# Refining a minibinder against TonB

The target is the bacterial energy transducer TonB: MPANHTEQFTPASAGAAYLQNPPPDYPPEARRNGEEGSVVLRVEVNAQGRPENVGFRQRSGYRRLDEAARQAVLRWRFIPAQRNGQPVADTADVTLTFRLTTGAAQ

The starting design is a 66-residue minibinder: PRWKARLKKFVAAMRKKGKKVSEAELLRQAARFSDAQLDSISDELLDRLFEGIWKALESGESPNYQ

Structure prediction before any mutation:
């Protein structure tokens, strides 16, 4: 491990179950066309727990799904990373999966 | 810790709205996060977190980390 890591570092967390971060809306055209896949976003989270930048680490193969995921995560809140008990900016990877199920077509 | 004082304010506000709120249950669930984590976030985000825990307790589901 690089010597610049500390023993008291906690990465940023979406805390999704408690922070009420809504999943992306399934784009209607994507649902109609049967588009599915997973998007891995690289999120730059500031020390206040807000996303400053949302990039793509891995795209789904469908632009509509990729953009829906990015737009959703731009509205999310995170628990910021901690370094020696102090909040710091850091990146977090967020995976969003778009899958059509029997009830999800609507 | 600052977050515990905020939790008491959240509980008081919910009770003024007529909601049934267990301070002890909220405290127990919130303590799964460290003091440093909870003290580092804004009051607005703390209220959002406490509300999420309260909703999970109200539904009979145990809160968990996703």
């Amino acid at each position: 491990m690089p010597a610049n890591h500390t023993e008291q570092f906690t990465p940023a967390s979406a805390g999704a179950a408690y922070l009420q971060n809504p999943p992306p809306d399934y784009p209607p055209e994507a649902r109609r066309n049967g588009e599915e896949g997973s998007v891995v976003l690289r999120v730059e989270v500031n020390a206040q727990g807000r996303p400053e930048n949302v990039g793509f680490r891995q795209r789904s193969g469908y632009r509509r799904l990729d953009e829906a995921a990015r737009q959703a995560v731009l509205r999310w809140r995170f628990i910021p990373a901690q370094r020696n008990g102090q909040p710091v900016a850091d990146t977090a990877d967020v995976t969003l999966t778009f899958r059509l199920t029997t009830g999800a077509a609507q | 810790p600052r977050w515990k004082a905020r939790l008491k304010k959240f509980v008081a506000a919910m009770r003024k709205k007529g909601k049934k709120v267990s301070e002890a249950e909220l405290l127990r669930q919130a303590a799964r996060f460290s003091d440093a984590q909870l003290d580092s976030i804004s009051d607005e985000l703390l209220d959002r977190l406490f509300e999420g825990i309260w909703k999970a307790l109200e539904s009979g589901e145990s809160p968990n980390y996703q």

The binder lies against target loops, chiefly Y18 to Q20 and the stretch from R77 to P87. All structures and effects on binding described here come from computation, not experiment. Replacements are always in the binder.

## Trial 1

F33Y/A36I greatly reduces predicted binding. In the starting design, binder F33 rests against target Y18 and I79, and binder A36 against target G85. The variant cannot be placed reliably. An added hydroxyl or a bulkier branched side chain may fit poorly here, but their effects are not separated.

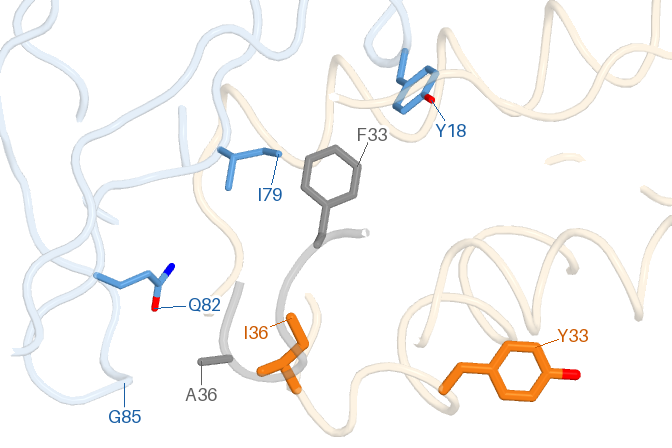
F33Y/A36I, overlaid on the earlier pose near target Y18, I79 and G85, with old side chains gray, new ones orange and target residues blue. The close-ups each come from a single predicted structure, whose polar contacts are dashed; a bond that most other predictions lack is treated as absent in the text.

## Trial 2

Q29N/E44D/R48H improves predicted binding and becomes the best design so far. Binder N29 hydrogen-bonds to target Y18, which the glutamine only grazed. Binder D44 forms salt bridges with target R50 and R77, where the longer glutamate had no lasting partner. Binder H48 keeps a hydrogen bond to the target's L19 backbone and also lies against target Q20 and R77. These additions plausibly outweigh lost packing at target I79 and P87, though no single replacement can take the credit.

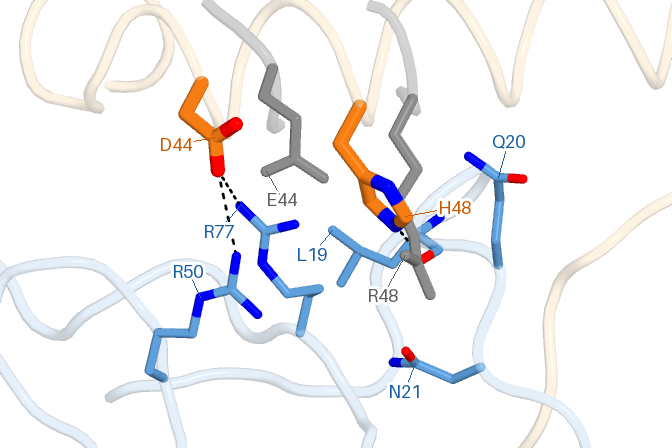
R48H and E44D with target L19, Q20, R50 and R77.

## Trial 3

With F33L/E51W, predicted binding is reduced. Binder F33 now leans on target A16, which leucine hardly reaches. Tryptophan gives up binder E51's hydrogen bond to target Q20, and binder K55 loses its own. Weaker packing and fewer polar partners may both contribute.

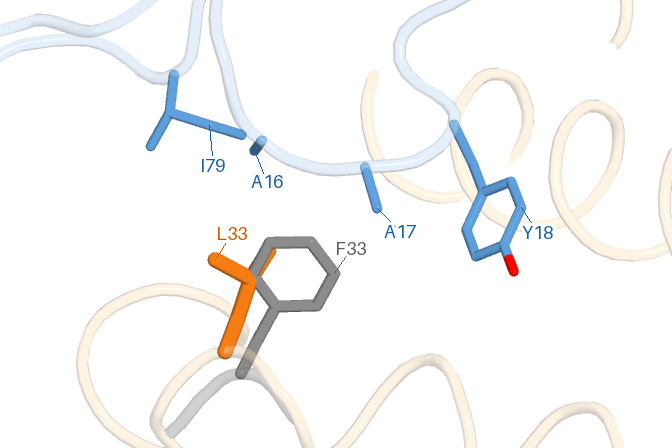
F33L beside target A16, A17, Y18 and I79.

## Trial 4

R32A brings a predicted gain and is carried forward. The arginine in helix 2 lay against target A17 and Y18 and hydrogen-bonded to Y18, whereas alanine only brushes them. Meanwhile, binder P63 gains contact with target A17. Removing a long, flexible side chain may let neighbors settle better, even at the cost of a hydrogen bond.

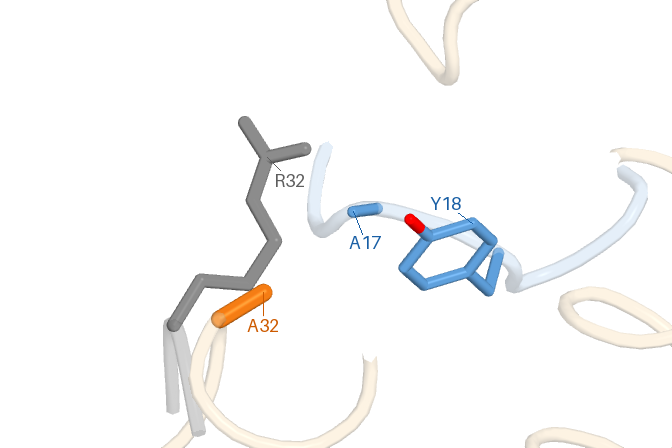
R32A next to target A17 and Y18.

## Trial 5

A56M gives a predicted loss. Both side chains touch target Y18 from helix 4, but with methionine, binder P63 loses contact with target A17 and Y18. The larger residue probably crowds a spot that alanine already fills adequately.

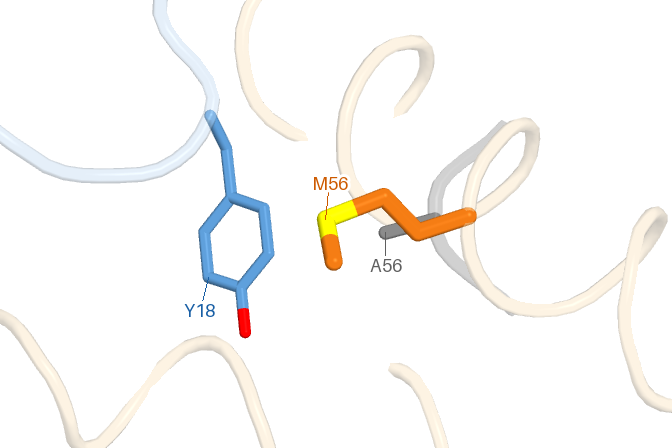
A56M against target Y18.

## Trial 6

Predicted binding falls sharply with F33V/G52Q/A56I. Beforehand, binder F33 meets target A16 and A17, binder G52 skims target Y18 and Q20, and binder A56 rests on target Y18. No dependable arrangement emerges afterward. Losing the aromatic ring or enlarging the two small residues could be responsible.

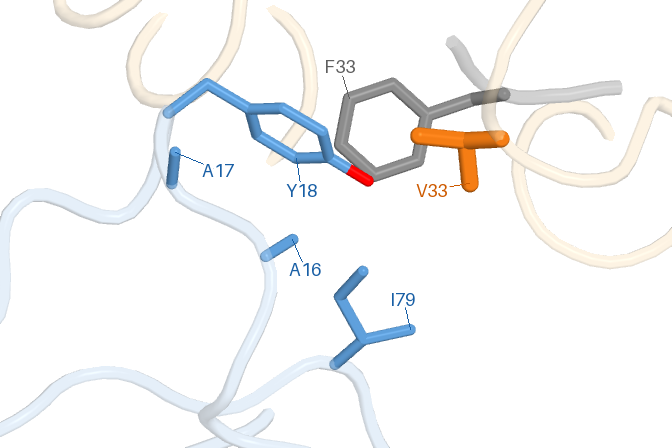
F33V near target A16, A17, Y18 and I79.

## Trial 7

S62L leaves predicted binding essentially unchanged and is not adopted. The loop serine had no persistent target contact. Leucine reaches target Y18, but binder P63 lets go of target A17, so one contact may simply offset the other.

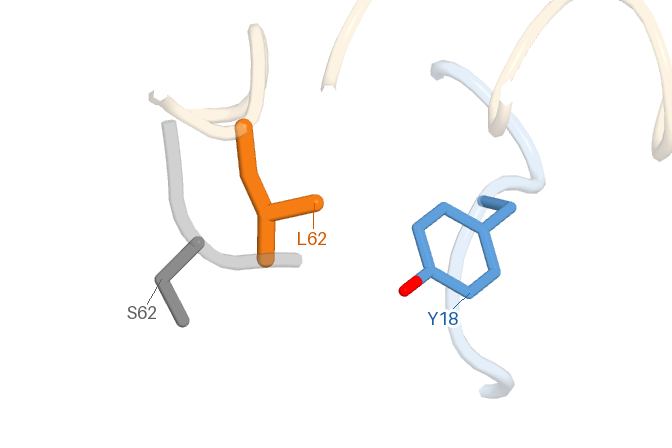
S62L by target Y18, with the old binder overlaid on the new pose.

## Trial 8

I41Y/S62L improves predicted binding, and both replacements enter the best design so far. In a binder loop, Y41 lies against target I79, where isoleucine met target P80. Binder S40 regains target P87, although binder L45 and H48 shed some contacts. Binder L62 makes no sustained contact and was neutral alone, so the tyrosine probably drives the gain, perhaps by offering a broad ring to a nonpolar side chain.

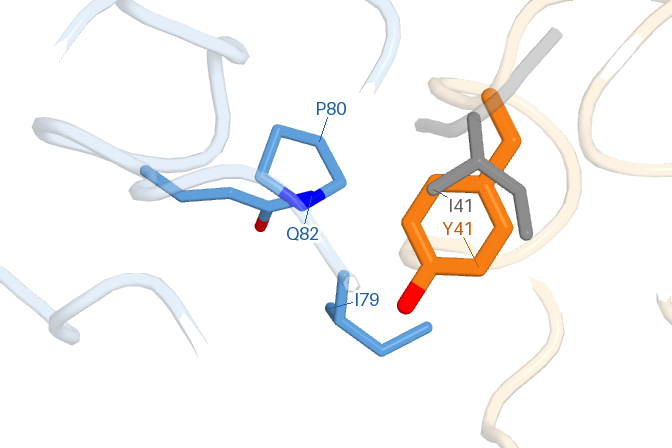
I41Y among target I79, P80 and Q82.

## Trial 9

A32E/P63F causes a large predicted loss. Glutamate, like alanine, scarcely meets target Y18, while phenylalanine reaches target N21 from a position that had no stable contact. These contacts do not explain the drop.

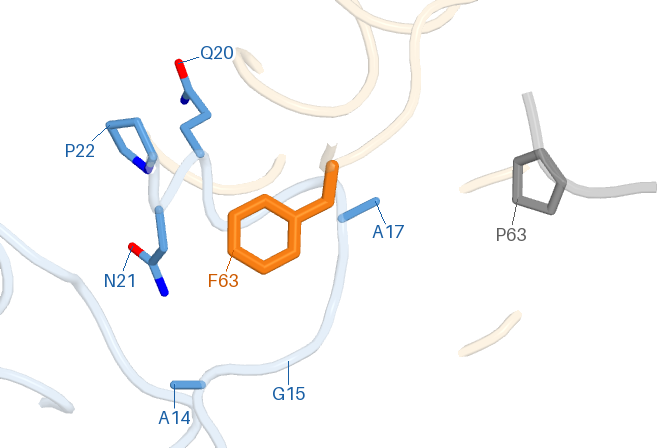
P63F near target A17, Q20 and N21, with the old binder overlaid on the new pose.

## Trial 10

D44I strongly reduces predicted binding. The aspartate in helix 4 pairs with target R50 and R77, and without it the binding mode is uncertain. Isoleucine cannot balance those positive charges, so this lone replacement suggests that the salt bridges anchor the binder.

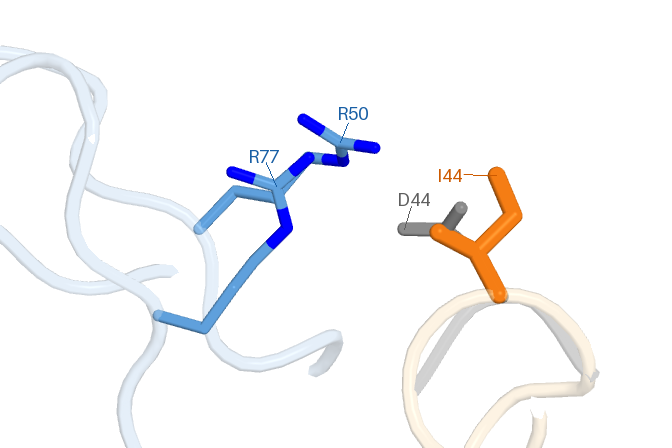
D44I, overlaid on the earlier pose beside target R50 and R77.

## Trial 11

For S42G/D44I/E51K, the predicted loss is large. The original binder residues contact target Q48 (S42), R50 and R77 (D44) and, faintly, Q20 (E51). The variant has no trustworthy placement. Since D44I is so costly alone, this says little about the glycine or the charge reversal.

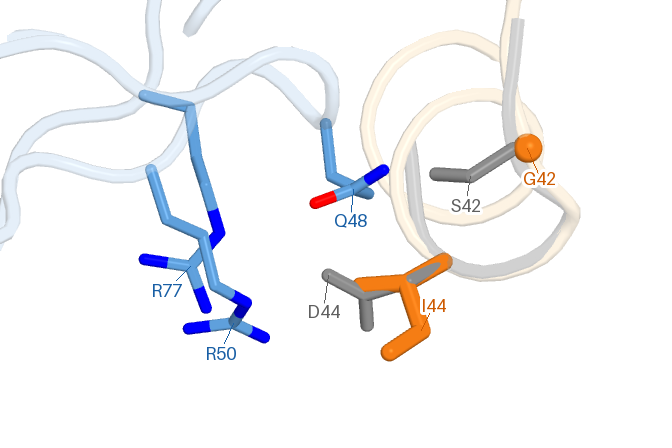
D44I and S42G, overlaid on the earlier pose near target Q48, R50 and R77.

## Trial 12

S42K lowers predicted binding steeply. The small loop serine sits against target Q48, and with lysine the complex is poorly defined. A long, positive side chain may be too bulky here, or unwelcome close to the target's arginines.

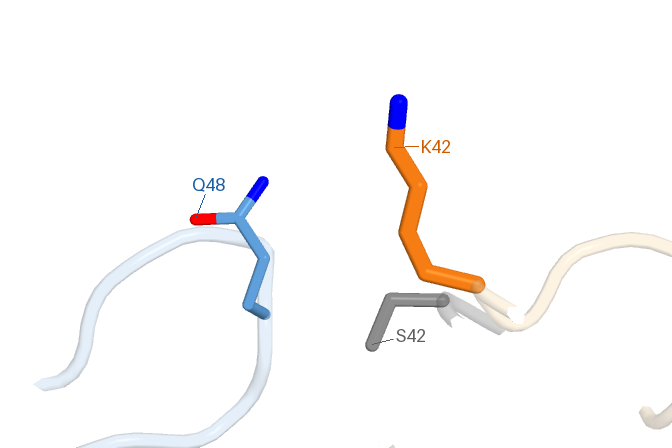
S42K alongside target Q48.

## Trial 13

Predicted binding is much reduced by S40A/L45S/L49N. Binder S40 hydrogen-bonds to target Q82, binder L45 covers target P80, and binder L49 nestles against target Y18 and L19. The variant finds no convincing position. It removes a hydroxyl and makes two hydrophobic residues polar, and any of these changes could matter.

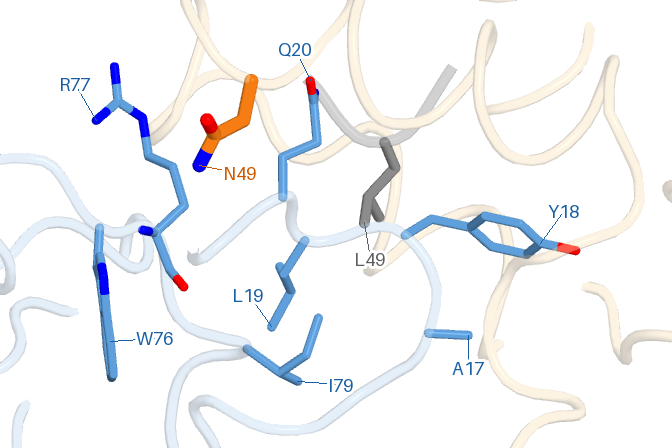
L49N, overlaid on the earlier pose near target Y18, L19, R77 and I79.

## Trial 14

Y41H produces a large predicted loss. Tyrosine's contact with target I79 gives way to an unresolved binding mode. Histidine is also aromatic, but smaller and more polar. Together with the earlier isoleucine, this suggests that the position favors a large, mostly nonpolar ring.

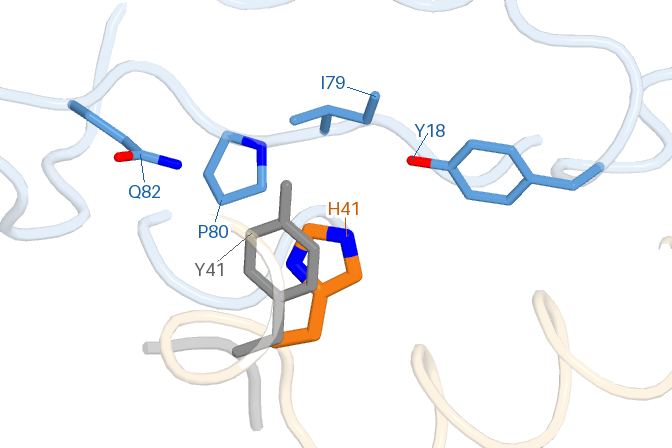
Y41H with target Y18, I79, P80 and Q82.

## Trial 15

F33I/G52F/K55N reduces predicted binding severely. Binder F33 and G52 touch the target only lightly, near Y18, while binder K55 hydrogen-bonds to target Q20. The new contacts cannot be read with confidence. Phenylalanine may not fit where glycine sat, and asparagine may be too short to replace lysine.

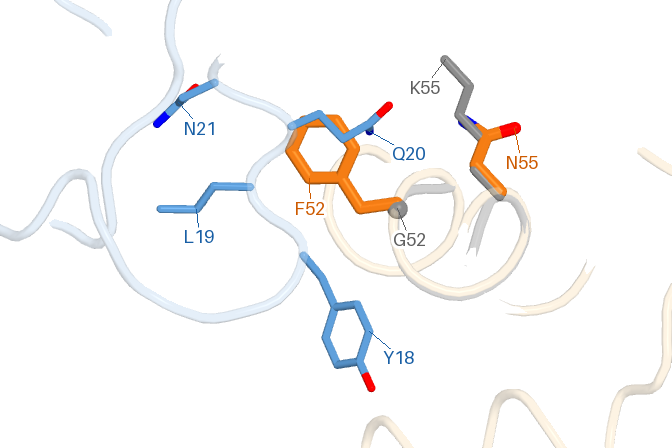
G52F and K55N, overlaid on the earlier pose along target Y18 to N21.

## Trial 16

A32L/L45I/E51V leads to a large predicted loss. Binder L45 rests on target P80, while binder A32 and E51 just graze target Y18 and Q20, respectively. The variant's placement is unreliable. Added bulk at 32, or β-branched residues disturbing helix 4, are possible causes that remain unseparated.

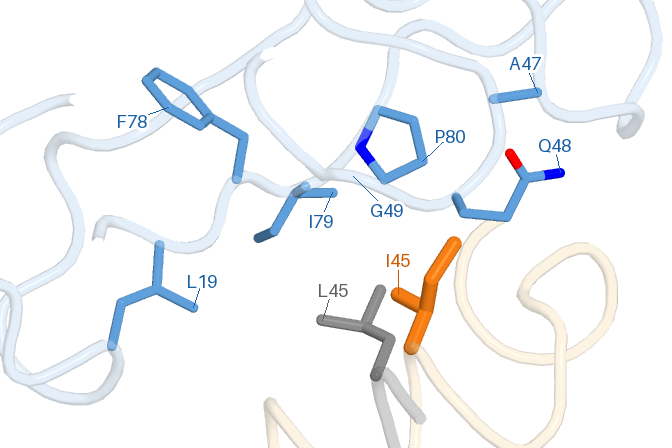
L45I near target L19, F78, I79 and P80.

## The final design

The best design comes from trial 8 and carries Q29N/R32A/I41Y/E44D/R48H/S62L. Its predicted binding is greatly improved over the start, and its interface is modelled with confidence.

Its sequence is: PRWKARLKKFVAAMRKKGKKVSEAELLRNAAAFSDAQLDSYSDDLLDHLFEGIWKALESGELPNYQ

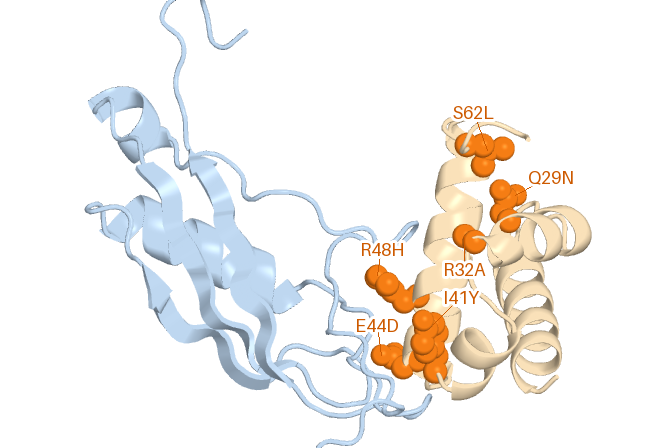
The final complex, with the target pale blue, the binder pale orange and side chains that differ from the start as orange spheres.

## What TonB wants from a binder

The predictions most clearly favor aspartate at binder position 44, paired with target R50 and R77, tyrosine at 41 against target I79, and a small residue such as serine at 42 beside target Q48.

Around these, the modelled interface uses hydrophobic binder residues: L45 on target P80, L49 on target Y18 and L19, and I53 on target Y18. Hydrogen bonds run from binder N29 to target Y18, S40 to target Q82, H48 to target L19 and Q20, and K55 to target Q20. None of these binder residues is tested alone, so their individual importance is less certain.

Near target Y18, the predictions prefer alanine to arginine at binder position 32 and to methionine at 56. They also suggest keeping binder F33 and G52, though these are only changed in combinations. The clearest things to avoid are removing the negative charge at 44, putting a smaller polar ring at 41, placing lysine at 42 and adding bulk at 56.